# Substitutions in a minibinder against Killer protein

The starting design is a 94-residue minibinder that rests a strand and a helix against its target, Killer protein from Gammaproteobacteria.

Target: MSGIQAKHQRKLRMQLTAIDTAQEIDDINLPSFKLHHLKGNRDGIWSITVNGNWRITFEFIDGNAYILNYEDYH

Starting design: GILEVVLEEDLFGLPIAVRSRLDPETGSPSISSEPLGRMSPRSRRYFKQFSEFLVLQHNANRPTLRAARTEEAFAREVRGVVERALARVERRFQ

Co-folded model of the target and the binder:
């Protein structure tokens, strides 16, 4: 695993921990995460940026997060 | 062309689908998962943990995934990522 991937992996772990411990969506609203709601879906689908164009998409309902997608968004 | 695999797995009683795509020219493999059945409180905890371990396993294995040149090789690598994530859930809850 390269040094870039290692830094990426550490940020992933930190972000997943934040998602895991969040009681409400604003607990995930940290500046570096670039949290935003995905428009066109009315059921609470959210996105955060890991680094570069890599994004985690997750559903957040009643304090429960479910990771849907992880991809490099070009 | 684009390499693509869809795997159906059993997550301790919950059927799930895992999808991965790789464009060999960009070298940026994706990973996603979704439940294929109704979730109980217990299976929700399993799926939550699985989806997190899956992302971590996928990211740790990006160089191997992006090196795949055939659908067979790519599917083999994605299957390995999925199996390791499943094993992590098993260790966590057993």
């Amino acid at each position: 695993m390269s040094g870039i991937q290692a830094k990426h992996q550490r940020k992933l772990r930190m972000q997943l921990t934040a998602i895991d411990t969040a009681q409400e969506i604003d607990d995930i609203n940290l500046p570096s995460f670039k949290l935003h709601h995905l428009k066109g879906n009315r059921d609470g689908i959210w996105s955060i940026t890991v680094n570069g164009n890599w994004r985690i998409t997750f559903e957040f309902i009643d304090g429960n997060a479910y990771i849907l997608n992880y991809e490099d968004y070009h | 062309g684009i390499l693509e695999v869809v795997l159906e797995e059993d997550l301790f009683g919950l059927p799930i689908a895992v999808r991965s795509r790789l464009d060999p020219e960009t070298g940026s493999p994706s990973i996603s998962s979704e439940p294929l059945g109704r979730m109980s409180p217990r299976s929700r905890r399993y799926f939550k943990q699985f989806s997190e371990f899956l992302v971590l396993q996928h990211n740790a294995n990006r160089p191997t995934l992006r090196a795949a040149r055939t659908e067979e090789a790519f599917a083999r690598e994605v299957r390995g990522v999925v199996e390791r994530a499943l094993a992590r859930v098993e260790r966590r809850f057993q």

The binder's third strand pairs with a target strand, through backbone hydrogen bonds from binder I31 and S33 to target Y70 and L68. The binder's first helix lies across target L12, L16, Y66, I67 and Y70, with polar contacts to target H8, Q9 and D20. All structures and effects described here come from computer predictions assessed at the interface, and none is measured.

Each step makes a substitution in the parent, the best binder design up to that point.

## Step 1: V55E

What happens when V55, in the binder's first helix, becomes glutamate?

Prediction: V55E underperforms the parent by a wide margin in silico. The valine sits against target L12 and Y70, while the variant cannot be placed reliably on the target. A charge at this hydrophobic spot would probably have to shed water with no partner to compensate.

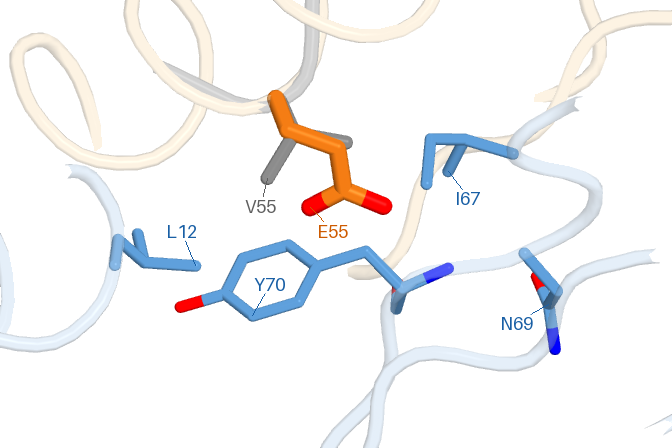
V55E laid onto the parent's pose near target L12, I67, N69 and Y70, with the old side chain gray, the new one orange and target residues blue. Each close-up shows one of several predicted models, with close polar atoms joined by dashes; the text counts only contacts that most of the models share.

## Step 2: Q49M

How does methionine fare in place of the helix's Q49?

Prediction: The variant underperforms in silico. The glutamine only grazes target D20, and with methionine the pose becomes uncertain. A polar amide may be a better neighbor for aspartate, but so faint a contact explains little.

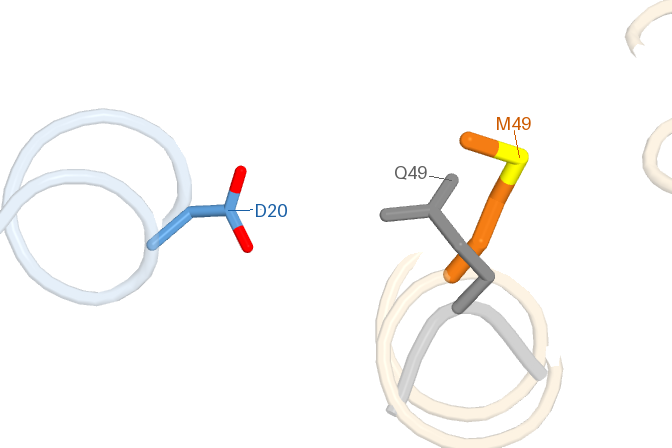
Q49M beside target D20.

## Step 3: N59L

What does leucine do in place of N59, farther along the helix?

Prediction: In silico, N59L underperforms the parent. The asparagine hydrogen-bonds to target Q9 and Y70 and lies against L12 and Y70. Leucine is similar in size but cannot form side-chain hydrogen bonds, which may be why no dependable pose emerges.

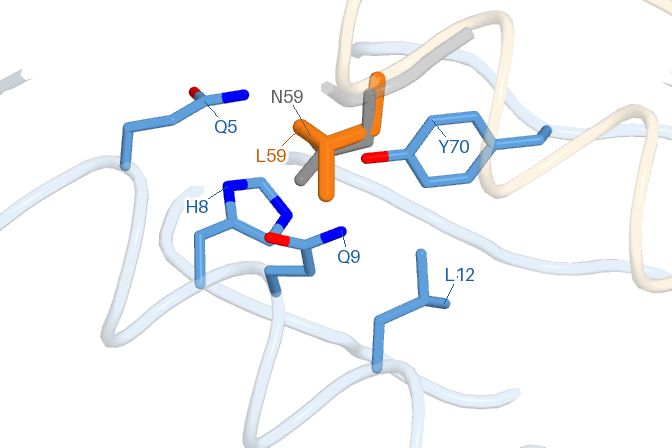
N59L with target Q5, H8, Q9, L12 and Y70.

## Step 4: S51N

What follows from exchanging the helix's S51 for asparagine?

Prediction: This substitution underperforms in silico. The small serine fits against target I67, whereas the asparagine variant has no clear placement. Room may be too limited here for a larger side chain.

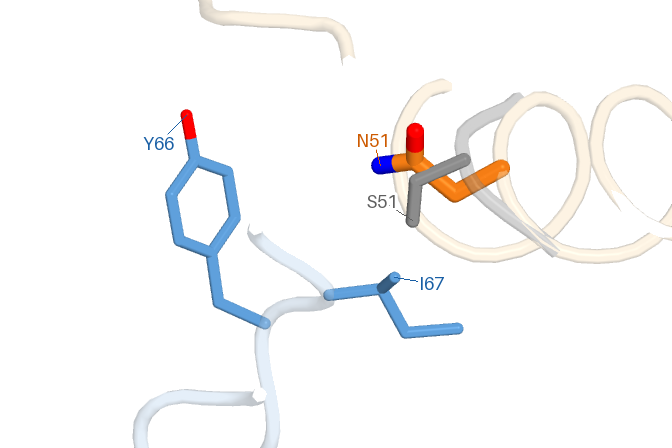
S51N next to target Y66 and I67.

## Step 5: P63R

How does the design respond when the helix's P63 becomes arginine?

Prediction: The two designs perform about equally in silico. Neither proline nor arginine keeps a lasting contact with the target, so the added charge seems to have nothing to act on. The parent keeps its proline.

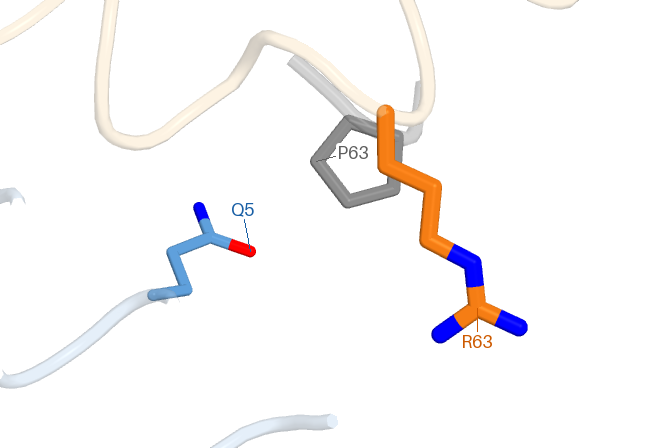
P63R with target Q5.

## Step 6: K48Y

What is the effect of tyrosine in place of the helix's K48?

Prediction: K48Y underperforms heavily in silico. The lysine lies against target D20 and forms a salt bridge with it, and the tyrosine variant yields no trustworthy pose. Both the lost charge and the bulk of a rigid ring could contribute.

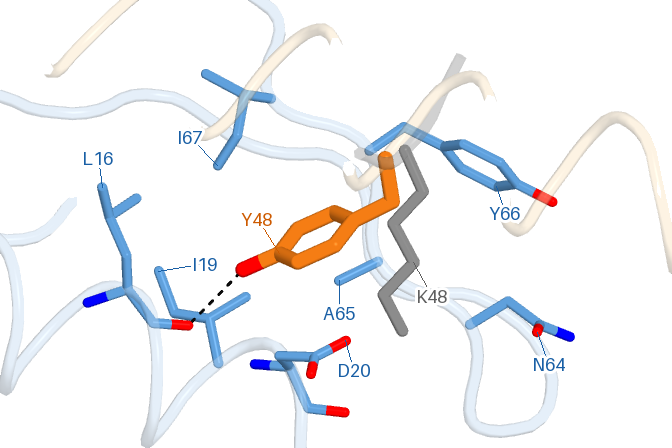
K48Y among target L16, I19, D20, N64, A65, Y66 and I67.

## Step 7: N59D

What happens when the binder's N59 becomes aspartate?

Prediction: N59D outperforms the parent by a wide margin in silico and is carried forward. Aspartate keeps the packing against target L12 and Y70 and the hydrogen bond to Y70, but trades the bond to Q9 for one to H8. Elsewhere, binder K48 gains a hydrogen bond to the backbone of target D20 and binder V55 reaches target L16, while binder R44 leaves target Y66.

A carboxylate is a good acceptor for histidine and tyrosine donors. Together with the leucine result, this suggests that the site favors hydrogen bonding over hydrophobic bulk.

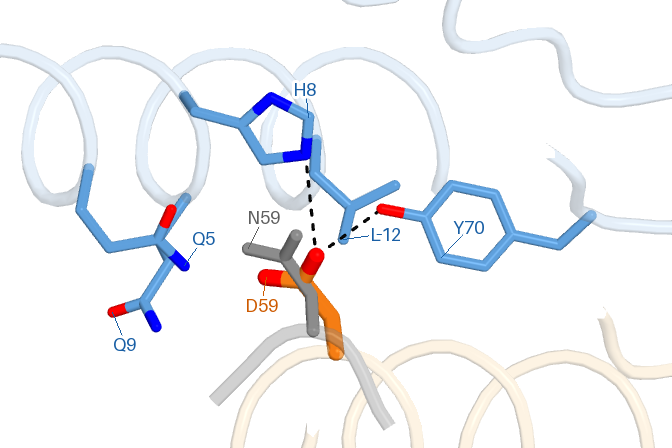
N59D with target Q5, H8, Q9, L12 and Y70.

## Step 8: V55E

How does glutamate at binder position 55 fare in a parent carrying D59?

Prediction: Once again V55E severely underperforms in silico. In this parent the valine nestles among target L12, L16, I67 and Y70, and the variant has no reliable pose. The same outcome in both backgrounds points to a hydrophobic patch that resists a buried acid.

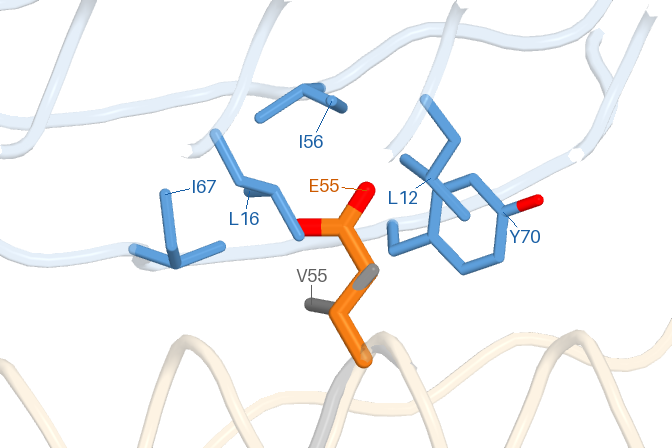
V55E laid onto the parent's pose near target L12, L16, I56, I67 and Y70.

## Step 9: R62S

What comes of shortening the helix's R62 to serine?

Prediction: R62S underperforms its parent in silico. The arginine hydrogen-bonds to target Q5 and rests on W54, but serine maintains neither contact, presumably because it is too short. Binder S28 also loses touch with target W54, binder V55 with target L16, and binder Q49 gives up a hydrogen bond to target D20.

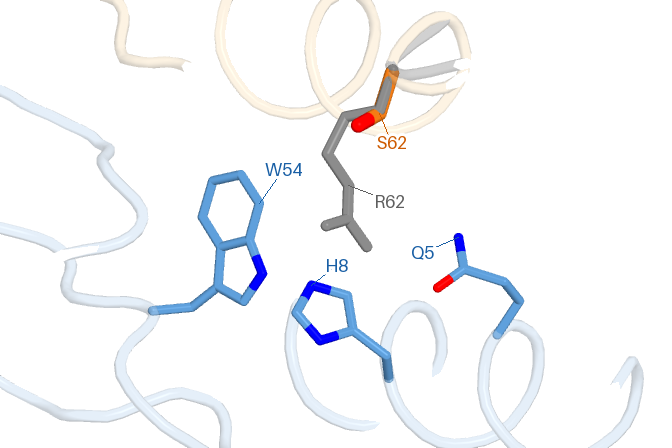
R62S with target Q5, H8 and W54.

## Step 10: P29I

What does isoleucine do in place of P29, in the binder's third strand?

Prediction: In silico, P29I far outperforms the parent, and it is kept alongside N59D. Proline only brushes target W54, whereas isoleucine packs against it and forms a backbone-to-backbone hydrogen bond with target D72. Proline has no backbone NH to donate, so replacing it plausibly lets the strand pairing extend.

Binder S28 shifts from target W54 and D72 to a hydrogen bond with the backbone of H74. Binder R44 regains target Y66, and binder K48 bonds to the backbone of target A65.

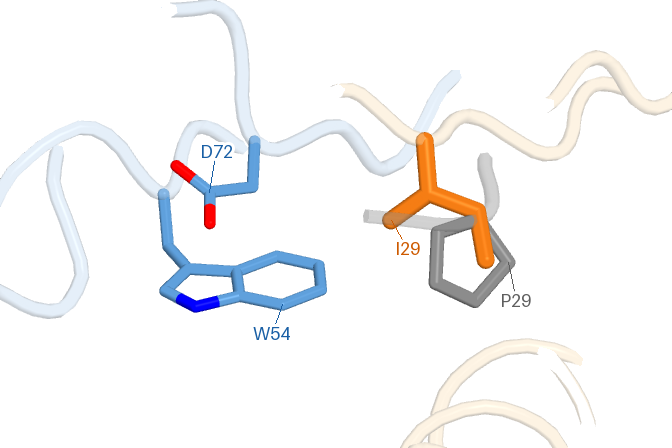
P29I beside target W54 and D72.

## Step 11: R42E

What happens when the charge of the binder's R42, in the helix, is reversed?

Prediction: R42E is about level with the parent in silico and is not adopted. Neither side chain engages the target consistently, which probably explains why the sign of the charge matters so little.

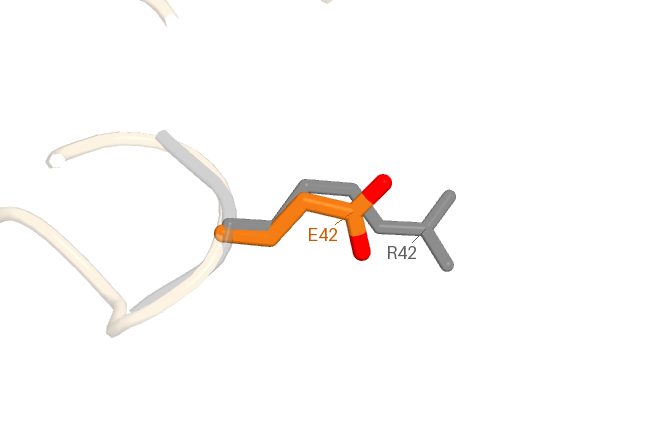
R42E, with no target residue near enough to be drawn.

## Step 12: H58F

How does phenylalanine compare with the helix's H58?

Prediction: Phenylalanine outperforms histidine in silico, and H58F joins the parent. Both rings lie against target W54 and Y70, so the partners are unchanged. The likely gain is in the character of the contact, with a slightly larger, nonpolar ring better suited to these aromatic neighbors.

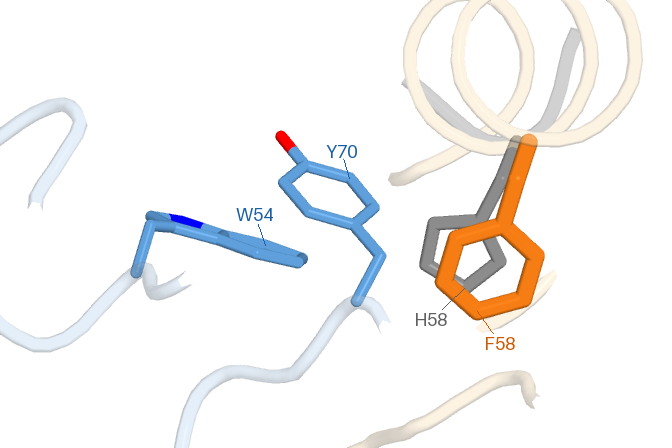
H58F with target W54 and Y70.

## Step 13: R66E

What is the effect of glutamate in place of the helix's R66?

Prediction: Performance in silico is essentially unchanged, and the parent keeps R66. The arginine forms a salt bridge with target D72, while glutamate only skims W54. Binder I31 gains packing against target Y70. The bridge appears to add little, perhaps because water competes for its charges.

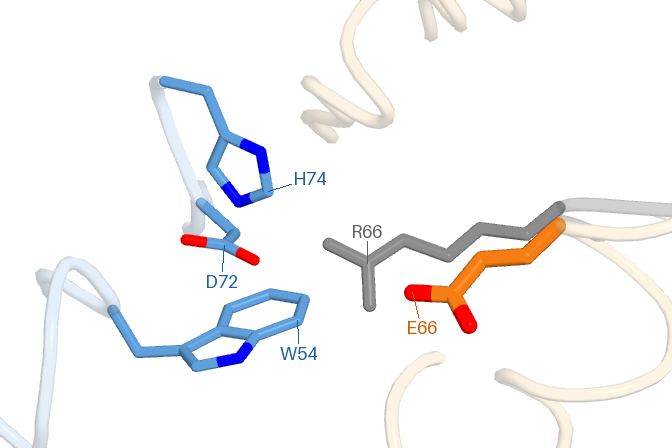
R66E near target W54, D72 and H74.

## Step 14: S28N

What follows when the strand's S28 becomes asparagine?

Prediction: S28N roughly matches the parent in silico and is not taken forward. Both residues touch target Y73 and hydrogen-bond to the backbone of H74, and asparagine adds a further bond to H74. This is the end of the target chain, where flexibility may limit the value of an extra bond.

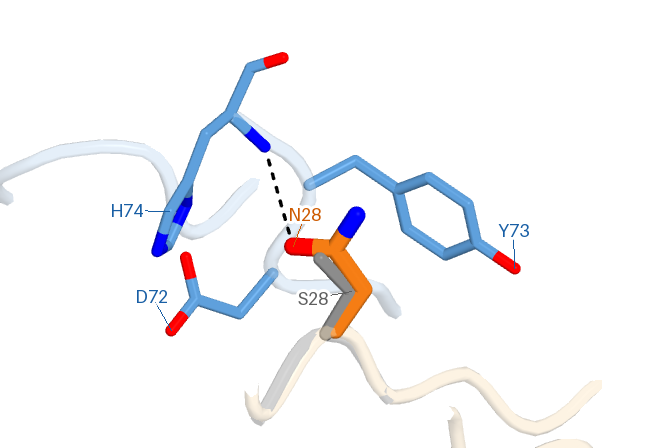
S28N beside target D72, Y73 and H74.

## Step 15: S51F

How does the design fare with phenylalanine in place of the binder's S51?

Prediction: The variant drastically underperforms in silico. Serine touches target I67, and the ring reaches both I67 and L68. Binder K48 gains a salt bridge with target D20, and binder L56 packs on target L12. However, binder S33 loses its backbone pairing with target L68, and the hydrogen bonds from binder T26 to target H74 and from binder K48 to the backbone of target I19 disappear.

The ring may wedge the paired strands apart. As with asparagine, a side chain larger than serine seems to be a poor fit.

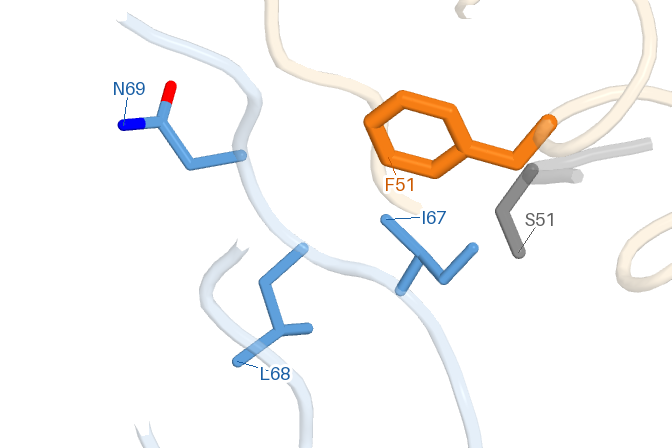
S51F next to target I67, L68 and N69.

## Step 16: I29F

What does phenylalanine do in place of the strand's I29?

Prediction: I29F neither outperforms nor underperforms appreciably in silico, so isoleucine stays. Both residues pack against target W54 and pair with the backbone of D72. Binder I31 gains contact with target Y70, while binder T26 and S28 lose contacts with target H74 and Y73, respectively. The tie suggests that an available backbone NH and a hydrophobic side chain matter more than exact shape.

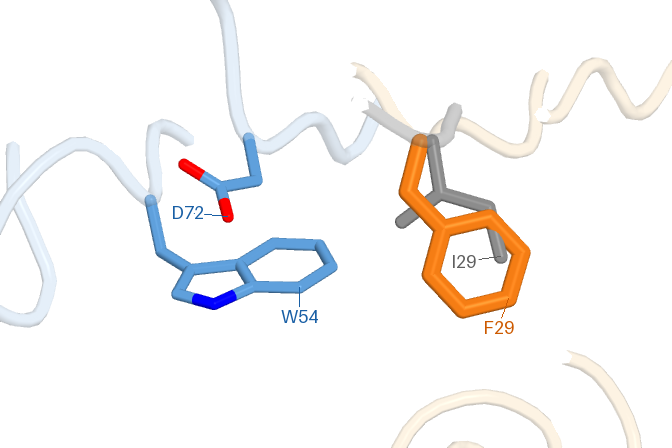
I29F beside target W54 and D72.

## Step 17: F47I

What happens when the helix's F47 becomes isoleucine?

Prediction: The result in silico is about even, and the parent retains F47. Either side chain rests on target Y66, so a ring seems unnecessary. Nearby, binder P35 meets target Y66 as binder R44 leaves it, and binder E34 forms a salt bridge with the target's R42. Binder K48 moves its hydrogen bonding from the backbone of target I19 and A65 to that of D20.

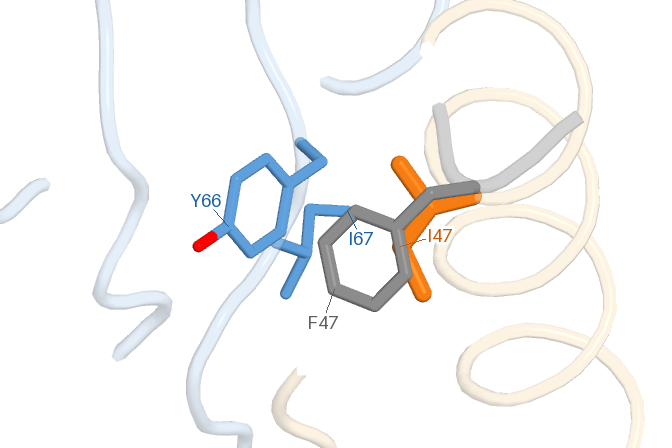
F47I with target Y66 and I67.

## Step 18: R66M

How does methionine compare with the binder's R66?

Prediction: R66M performs much like the parent in silico and is not adopted. The salt bridge to target D72 goes, and methionine finds no stable contact in its place. Binder T26 also loses its backbone hydrogen bond to target H74. As with glutamate, the bridge looks dispensable.

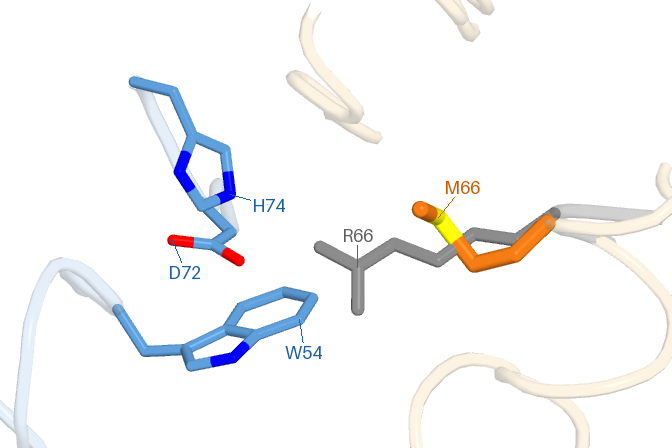
R66M near target W54, D72 and H74.

## The resulting design

The best design overall carries P29I, H58F and N59D. It far outperforms the starting design in silico, and its interface is predicted with confidence.

Final design: GILEVVLEEDLFGLPIAVRSRLDPETGSISISSEPLGRMSPRSRRYFKQFSEFLVLQFDANRPTLRAARTEEAFAREVRGVVERALARVERRFQ

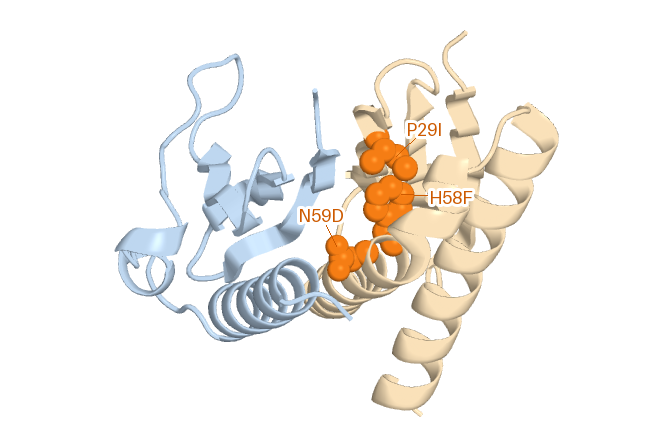
The whole final complex, with the target pale blue, the binder pale orange and side chains that differ from the start as orange spheres.

## What this target wants from a binder

The predictions favor a binder strand that pairs along the target's edge, with binder positions 29, 31 and 33 hydrogen-bonded through the backbone to target D72, Y70 and L68. Position 29 does best with a hydrophobic residue against target W54, and isoleucine and phenylalanine both serve.

On the binder's helix, they favor valine at 55 in the patch formed by target L12, L16, I67 and Y70, phenylalanine at 58 against target W54 and Y70, and aspartate at 59 to hydrogen-bond with target H8 and Y70. Position 51 is best left small beside target I67. Lysine at 48 and glutamine at 49 suit the area around target D20, and the long arginine at 62 reaches target W54.

There appears to be more freedom at binder positions 28, 42, 47, 63 and 66, where the substitutions tried make little difference, even when a hydrogen bond is added or a salt bridge removed. The predictions argue most strongly against proline at binder position 29, an acid at 55, and a bulky ring at 48 or 51. They also disfavor trading the polar groups at 49 and 59 for hydrophobic ones, or cutting back the side chain at 62.